Designing an antibody against CutA

How does an antibody grip a surface where acidic side chains sit among aromatic rings and prolines? Charged groups give up favorable contacts with water when they are covered, while rings need a close fit. That is the problem at this site on CutA, a divalent cation tolerance protein from Maritimibacter.

Target sequence: MTDAVEVQITYPDEAAAHGAAAMLVEARLIACGQVGRVTSVYTWEGAVEDEPEWLLTAKTLHAALPALAERVRASHPYDVPQITALPVAWSTPDYLAWIAESVDA

Starting antibody Fv: VH: QVHLEESGGGLVKPGGSLRLSCVASGFTFSKKGMSWIRQAPGKGLEWLSYINKLGNRISNADSMKGRFTISRDNARSSLYLQVHSLRVEDTAVYYCARYWREGSQGALYLDHWGQGTLVTVSS VL: QSALTQPPSASGTPGQRVTISCSGSSSIIGTGKLHWYQQLPGTAPKLLIYSDIFRASGVPDRFSGSRSGTSASLAISGLRSEDEADYYCAAWDRRRSRFVFGTGTKVTVL

A model of the two together, with the target as the first chain:
Amino acid sequence: MTDAVEVQITYPDEAAAHGAAAMLVEARLIACGQVGRVTSVYTWEGAVEDEPEWLLTAKTLHAALPALAERVRASHPYDVPQITALPVAWSTPDYLAWIAESVDA
Amino acid sequence: QVHLEESGGGLVKPGGSLRLSCVASGFTFSKKGMSWIRQAPGKGLEWLSYINKLGNRISNADSMKGRFTISRDNARSSLYLQVHSLRVEDTAVYYCARYWREGSQGALYLDHWGQGTLVTVSS
Amino acid sequence: QSALTQPPSASGTPGQRVTISCSGSSSIIGTGKLHWYQQLPGTAPKLLIYSDIFRASGVPDRFSGSRSGTSASLAISGLRSEDEADYYCAAWDRRRSRFVFGTGTKVTVL
Repeated sequence: MTDAVEVQITYPDEAAAHGAAAMLVEARLIACGQVGRVTSVYTWEGAVEDEPEWLLTAKTLHAALPALAERVRASHPYDVPQITALPVAWSTPDYLAWIAESVDA
Repeated sequence: QVHLEESGGGLVKPGGSLRLSCVASGFTFSKKGMSWIRQAPGKGLEWLSYINKLGNRISNADSMKGRFTISRDNARSSLYLQVHSLRVEDTAVYYCARYWREGSQGALYLDHWGQGTLVTVSS
Repeated sequence: QSALTQPPSASGTPGQRVTISCSGSSSIIGTGKLHWYQQLPGTAPKLLIYSDIFRASGVPDRFSGSRSGTSASLAISGLRSEDEADYYCAAWDRRRSRFVFGTGTKVTVL
């Protein structure tokens, strides 16, 4: 197991996701983020919804998660945003070193 | 362009009834939740009721206690508030407003309001 | 009794910064986002800030929202005479399925 994590954060539009990635990189809370369009399917008030959302996939360190989550919650338009961390089981050593150098934990 | 227009207000005596209407245009009415809000002269905003987009989930303020009934007709893009047993303290401007929610976990907030309809209750 | 409390008034001179606080129980502010509404005299309320910090379309950037724990604030920088209005914070109470308005703040431009 590495000290790195991949964090997924969902946004309602591309500008929000891109702005969040830039803000979090600048704050040194993530090393990088990829923004992709996804289709979200879920039930709300008795109906199945099918709509676009934007997924920010960020690379950071496990130790940064509390500060990251607090910053995201403060700047996110959702009541209960998806902020989920997946452990990085393996990556190349140079990439792991780069993540560690980019993040203030 | 989103537009909400209330009607049905007027002067009524205590104990009377009114049916307030709100006609919506410029958006798909059947996809949005709605509320009625009122404001007594010189007072703050008072939320009265919420109805979801399907009309099958309703939440009411305690002040409505069986005297006010919210409903909607999605085919006519219309929201209604039936008010019964009116009292002098029900004198207010009554607004309809549209909820916005975007995304799977979006917050609900009122993003557009009508101009209001005045209900005056006096003898 | 409102679950969201604001000062009844605030004032400033043109060009100054005015802040308006909004406080409430953790069951309202601690579980959801806060919104701000402007009501100019004789008009319907208008959405100003949503989800704590986001400006609604057409709102000048001299209006800003902020949040610290269970306390939120609306700031008006570069105060102008047209900012004289009533301001309300508001939130959706997810647990009770109810919308809650703050007590309101009258801003006066001196």

Nothing here is measured experimentally: structures and binding effects alike are computational predictions. H: and L: mark the antibody's heavy and light chains, unprefixed residues belong to CutA, and numbering is sequential along each chain. Each variant is made from and compared with the parent sequence, meaning the best design so far.

Variant 1. Could L:K33I with L:I53T boost affinity for CutA? Result: No, predicted binding falls sharply. In CDR-L1, L:K33 hydrogen-bonds to the backbones of R73 and H76 and lies against Y78 and D79, while L:I53 in CDR-L2 touches S75. The variant cannot be placed reliably on the target. Losing the lysine's amino group is a plausible cause, but the changes are not separated.

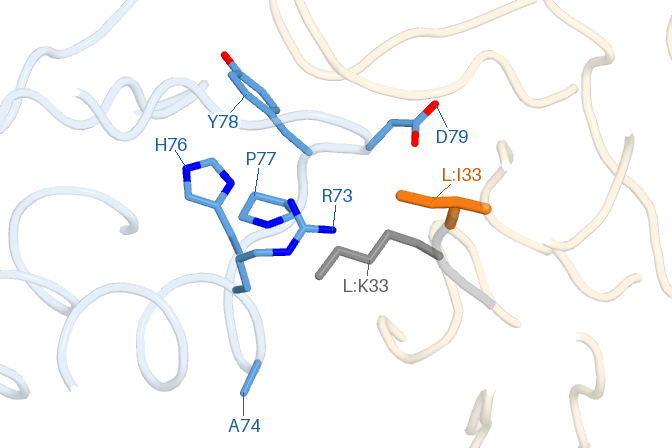
L:K33I, with the old side chain gray, the new one orange, and target residues including R73, H76 and D79 blue. Only one of the repeated predictions is pictured each time, with dashes for its possible hydrogen bonds; the text follows the consensus of the predictions, so the two can differ.

Variant 2. Is binding diminished in the H:R101Y variant? Result: Yes, it is predicted to be diminished. The CDR-H3 arginine rests against W44. Tyrosine might seem a natural partner for that ring, but no dependable binding geometry emerges, so the contacts cannot explain the loss.

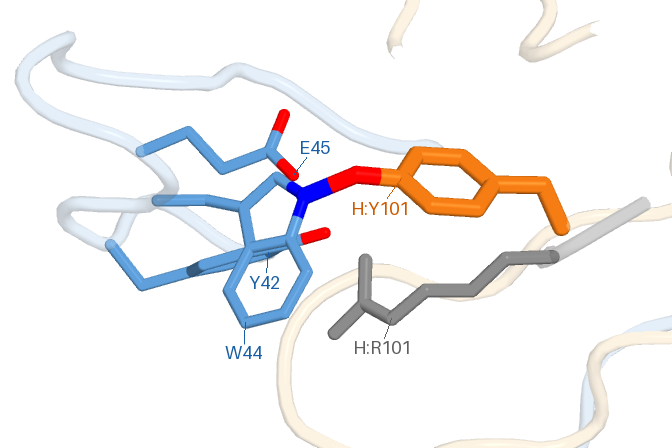
H:R101Y beside target Y42, W44 and E45.

Variant 3. True or false: L:G30A with L:I53Y would outperform the parent sequence. Result: False, it is expected to underperform. L:G30 has no steady contact, and L:I53 touches S75. The new complex is too uncertain to show whether the larger ring or the loss of a flexible glycine matters.

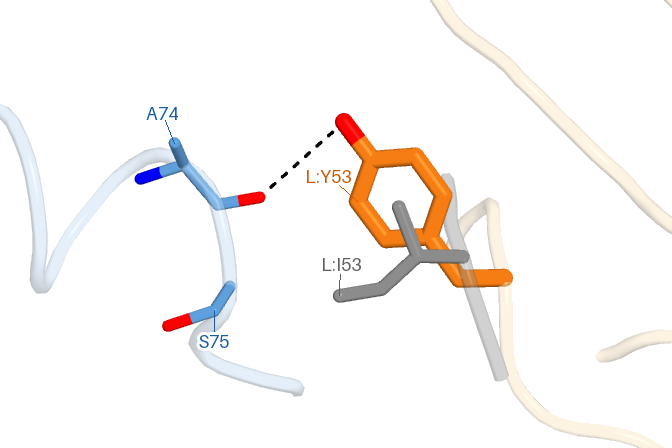
L:I53Y beside target A74 and S75.

Variant 4. Could H:L54G with H:E102Y strengthen binding? Result: No, predicted binding stays about level. H:54 makes no steady contact before or after. In CDR-H3, tyrosine keeps the glutamate's contact with P12, reaches P77 and hydrogen-bonds to D13. The added contacts bring no net gain, and neither change is kept.

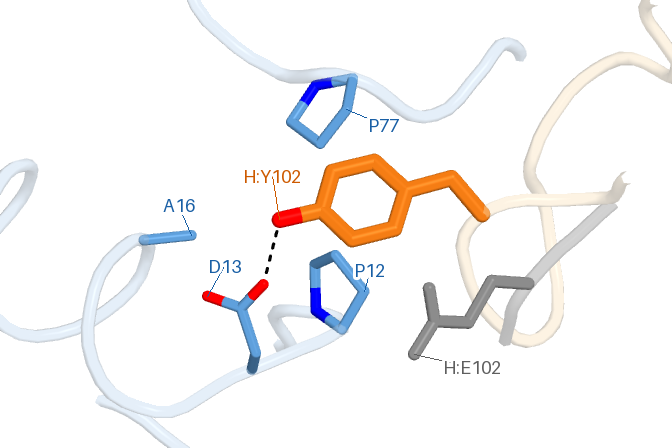
H:E102Y with target P12, D13 and P77.

Variant 5. Is binding diminished by L:S51R with L:R94Y? Result: Yes, greatly, according to the prediction. In the parent sequence, the small L:S51 hydrogen-bonds to the P77 backbone, and L:R94 in CDR-L3 forms a salt bridge with D79. The variant finds no convincing fit. Crowding at P77 or loss of the charge pair could be responsible.

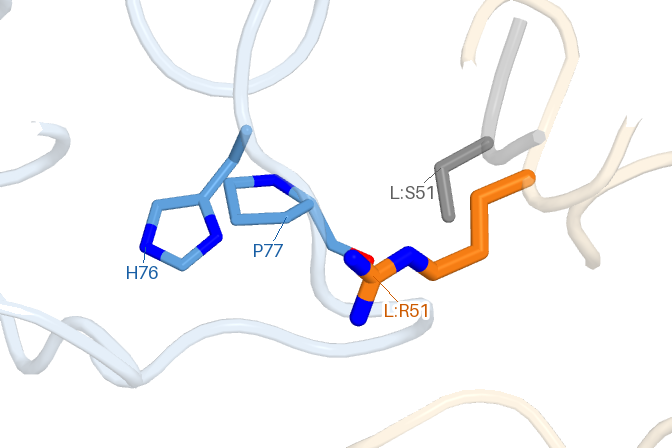
L:S51R beside target H76 and P77.

Variant 6. True or false: H:Y50D would bind better than the parent sequence. Result: False, it is predicted to bind worse. This CDR-H2 tyrosine hydrogen-bonds to E45. The variant's placement is uncertain, but a short, negative side chain is probably a poor substitute next to a glutamate.

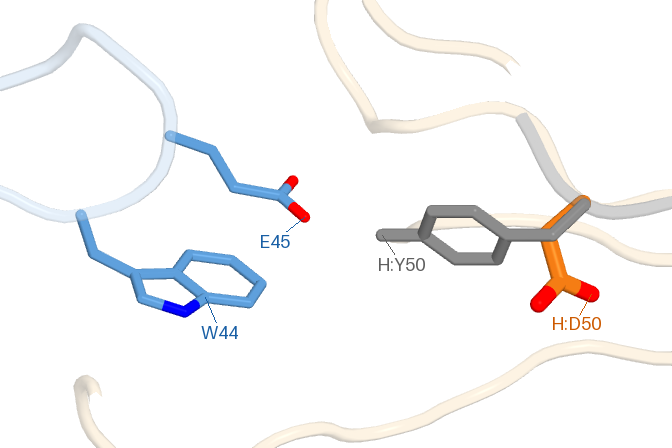
H:Y50D near target W44 and E45, with the variant laid onto the earlier design's pose.

Variant 7. Could H:E102R boost affinity? Result: Yes, predicted binding improves. Where glutamate only touches P12, arginine also lies along E51, P52 and E53 and hydrogen-bonds to the backbones of P12 and P52. Its own backbone bonds to Y78. A long, positive hydrogen-bond donor appears to suit this acidic patch, even though the bonds from H:Y50 to E45 and H:S104 to E53 disappear. This becomes the parent sequence.

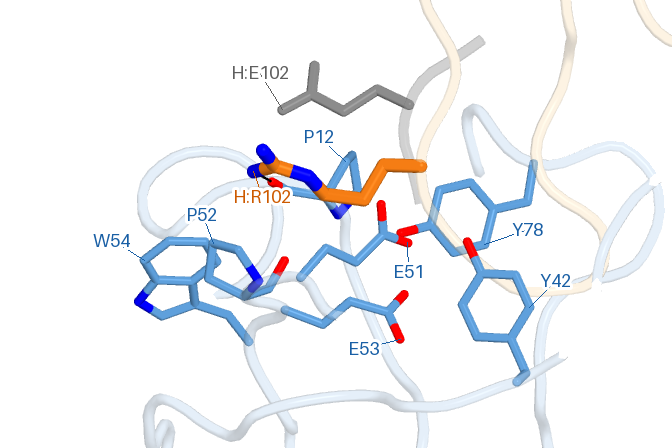
H:E102R among target P12, E51, P52, E53 and Y78.

Variant 8. Is binding diminished in the H:R101S variant? Result: Yes, computed binding is weaker. H:R101 now hydrogen-bonds to Y42 and rests against both Y42 and W44. Serine makes no steady contact, presumably because it is too short to reach the rings.

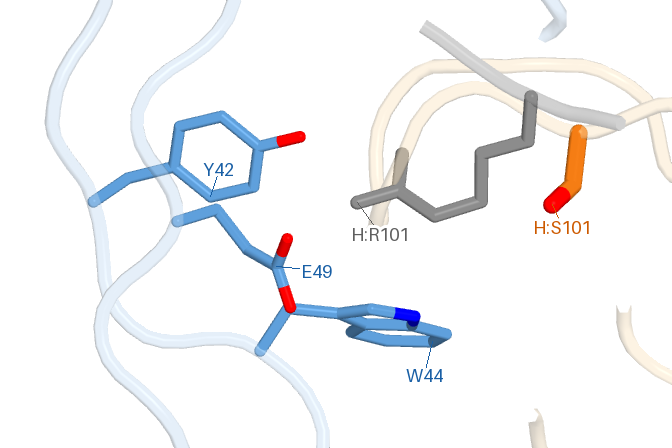
H:R101S with target Y42, W44 and E49.

Variant 9. True or false: L:T31I with L:S51N would outperform the parent sequence. Result: False, it is predicted to fall far behind. L:T31 only grazes D79, whereas L:S51 sits against P77 and bonds to its backbone. No reliable complex emerges. Together with variant 5, this suggests that serine fits L:51 closely, though both tests include another change.

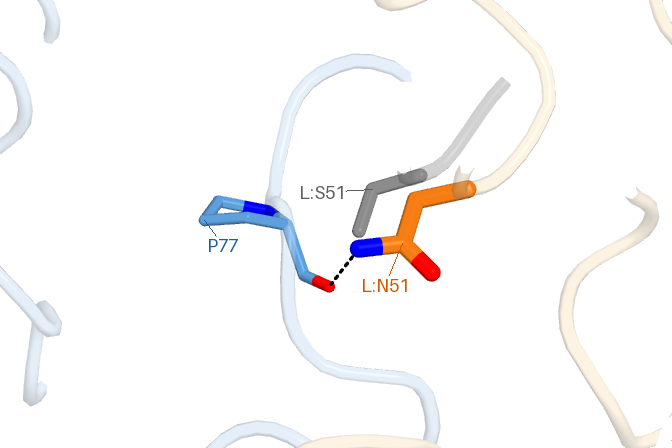
L:S51N beside target P77.

Variant 10. Could H:N52K with L:S97N tighten binding? Result: No, predicted binding drops steeply. H:N52 hydrogen-bonds to the backbone of E45, and L:S97 also bonds to that residue. Afterward, the lysine merely leans on E45 and the new asparagine has no steady contact. Placing a positive charge near an acid does not guarantee a salt bridge.

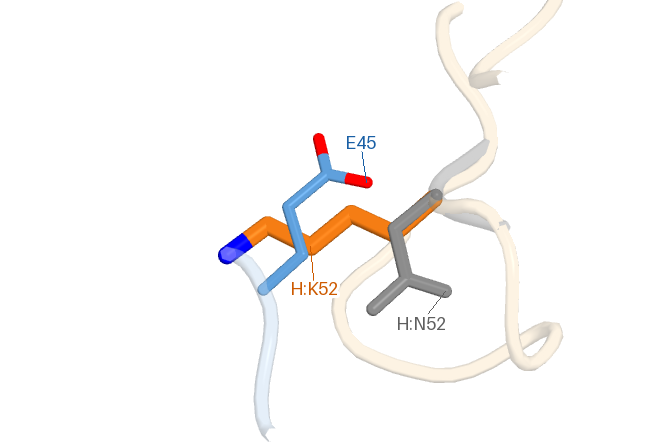
H:N52K near target E45, with the old binder laid onto the new pose.

Variant 11. Is binding diminished by H:G106N with H:L108D? Result: Yes, it is expected to weaken. Asparagine settles against Y78, which glycine only brushes. At H:108, however, leucine's contact with W44 gives way to an aspartate close to D79. Trading nonpolar packing for charge repulsion is a likely cost, although that change is not tested alone.

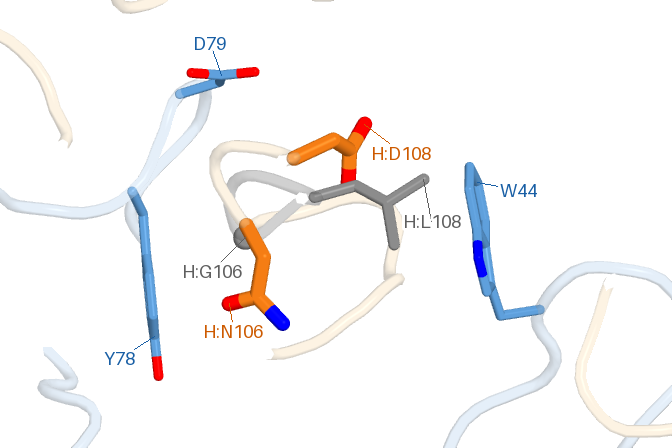
H:G106N and H:L108D with target W44, Y78 and D79.

Variant 12. True or false: H:S104A with H:Q105G would outperform the parent sequence. Result: True, it is predicted to bind better. Alanine keeps serine's contact with Y42. Glycine gives up glutamine's packing against V80 but retains the backbone-to-backbone hydrogen bonds with D79 and V80, and nearby H:R101 gains a salt bridge to E49. Smaller side chains may help CDR-H3 settle, though neither change can take sole credit. Both are carried forward.

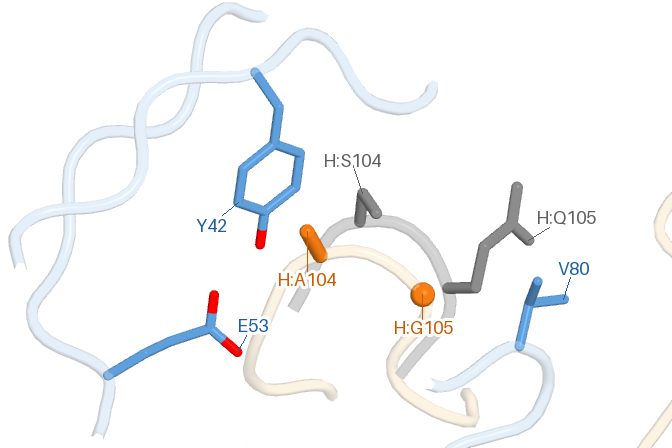
H:S104A and H:Q105G with target Y42, E53 and V80.

Variant 13. Could H:G105S with H:L108Q boost affinity? Result: No, modelled binding declines. Serine preserves the backbone bonds and touches V80, and glutamine still meets W44. Elsewhere, E45 loses its salt bridge with H:R57 and its hydrogen bond with L:S97. Those losses, or a more polar partner for W44, may explain the decline.

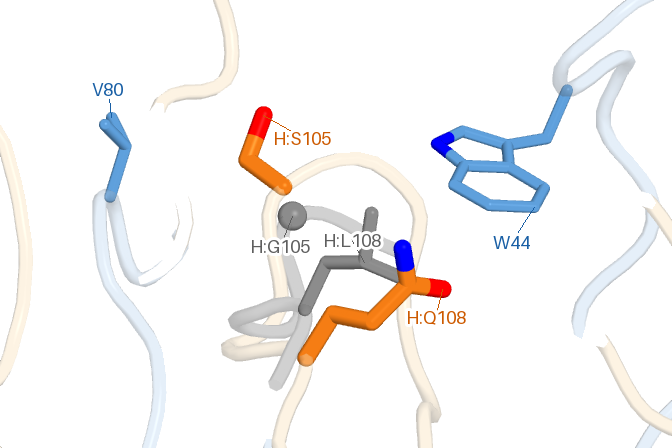
H:G105S and H:L108Q with target W44 and V80.

Variant 14. Is binding diminished by H:R101I with L:K33S? Result: Yes, the predicted loss is large. H:R101 engages Y42, W44 and E49, while L:K33 holds the stretch from R73 to D79. Both replacements are shorter and uncharged, so they plausibly loosen separate parts of the interface, but the variant yields no trustworthy geometry to confirm it.

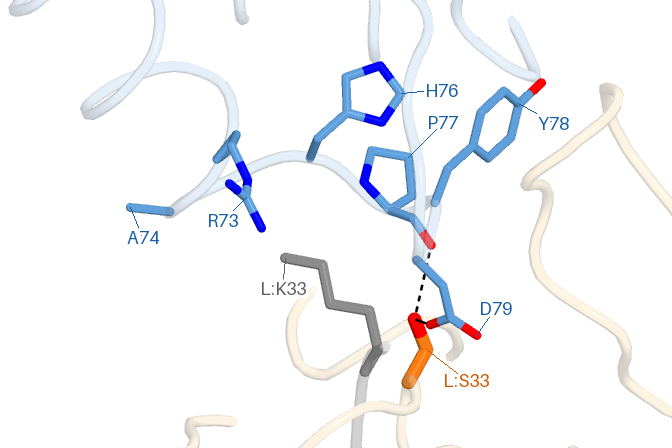
L:K33S with target R73, H76, P77, Y78 and D79.

Variant 15. True or false: H:R101F with L:T31H would bind better than the parent sequence. Result: False, it is predicted to bind worse. L:31 grazes D79 either way. Phenylalanine lies against Y42, W44 and E49, but lacks arginine's hydrogen bond to Y42 and salt bridge to E49. In line with the earlier changes at H:101, packing alone seems insufficient.

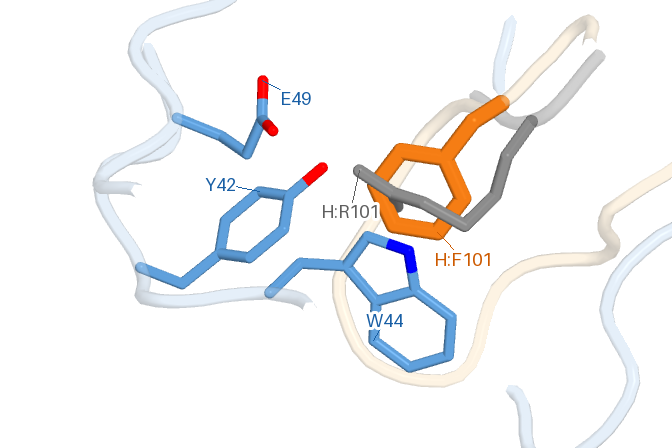
H:R101F with target Y42, W44 and E49.

Variant 16. Could L:T31L with L:S97R strengthen binding? Result: Yes, predicted binding is stronger. In CDR-L3, arginine replaces serine's hydrogen bond to E45 with a salt bridge, while L:31 still only skims D79. L:W92 loses contact with W44. The new charge pair is the likelier source of the gain, but it is not isolated. Both changes enter the parent sequence.

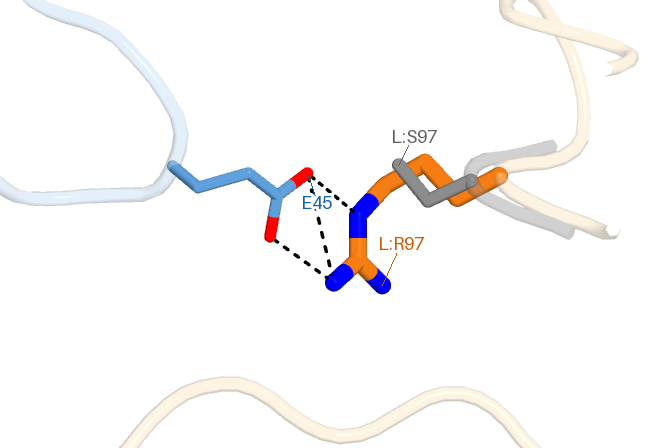
L:S97R beside target E45.

Variant 17. Is binding diminished in the H:N52D variant? Result: Yes, computed binding is diminished. Aspartate has nearly the shape of asparagine but lacks its hydrogen-bond donor. The bond to the E45 backbone is replaced by a probably repulsive meeting of negative charges, and H:R57 loses its salt bridge with E45 too.

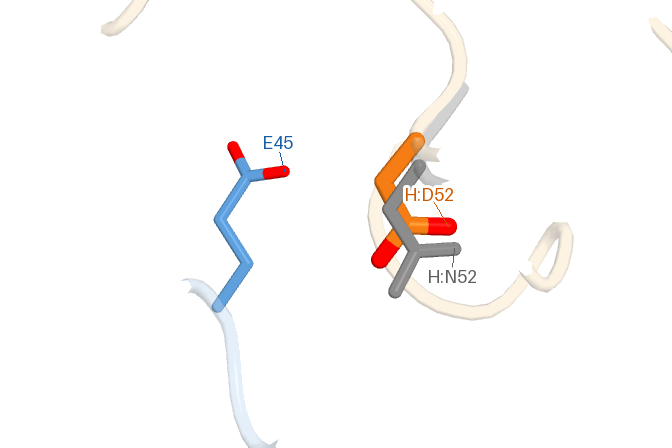
H:N52D beside target E45.

Variant 18. True or false: H:Y50S would outperform the parent sequence. Result: False, it is expected to underperform. Tyrosine now rests against E45, whereas serine has no steady contact. Since aspartate also fares worse here, the ring's size and reach probably matter.

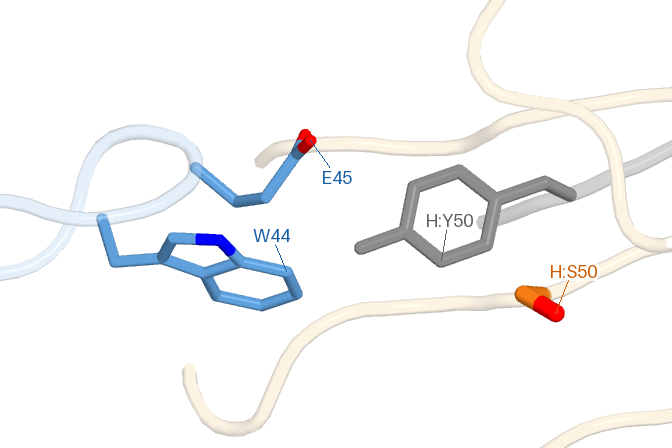
H:Y50S with target W44 and E45.

The best design is variant 16, which carries H:E102R, H:S104A, H:Q105G, L:T31L and L:S97R. It is predicted to bind far better than the starting antibody, and its interface is modelled with confidence.

Final sequence: VH: QVHLEESGGGLVKPGGSLRLSCVASGFTFSKKGMSWIRQAPGKGLEWLSYINKLGNRISNADSMKGRFTISRDNARSSLYLQVHSLRVEDTAVYYCARYWRRGAGGALYLDHWGQGTLVTVSS VL: QSALTQPPSASGTPGQRVTISCSGSSSIIGLGKLHWYQQLPGTAPKLLIYSDIFRASGVPDRFSGSRSGTSASLAISGLRSEDEADYYCAAWDRRRRRFVFGTGTKVTVL

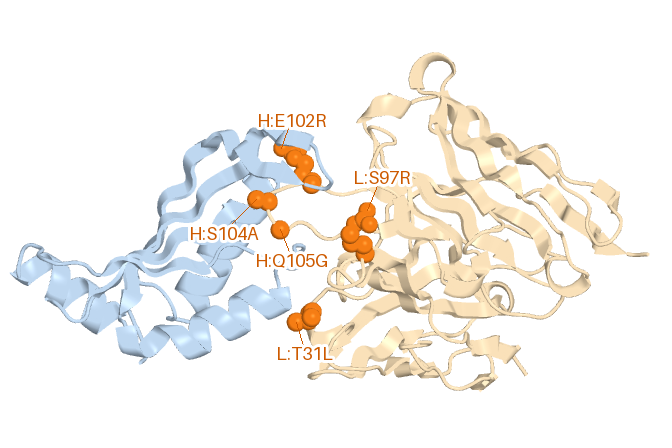
The whole final complex, with CutA pale blue, the antibody pale orange, and side chains that differ from the start as orange spheres.

What does CutA want from a binder? The predictions favor well-placed arginines facing its acidic residues: H:R102 at E51 and the P52 backbone, and H:R57 and L:R97 at E45. Only H:E102R shows a gain as a single change. Around E45 they also favor a large ring at H:50 and a neutral hydrogen-bond donor, asparagine, at H:52. Positive charge alone seems insufficient, since the variant with lysine at H:52 fares much worse.

Over Y42 and W44, the predictions prefer arginine at H:101, which combines packing with polar bonding. Paired changes further point to a nonpolar leucine at H:108 and to small residues at H:104 and H:105, where the backbone of H:G105 bonds to D79 and V80. With the same caveat, they favor keeping L:K33 and L:S51 as donors to the target backbone around R73, H76 and P77.

The things to avoid, by these predictions, are aspartates near E45 or D79, shortened side chains at H:50 or H:101, and substitutions that remove side-chain hydrogen bonds to CutA's backbone.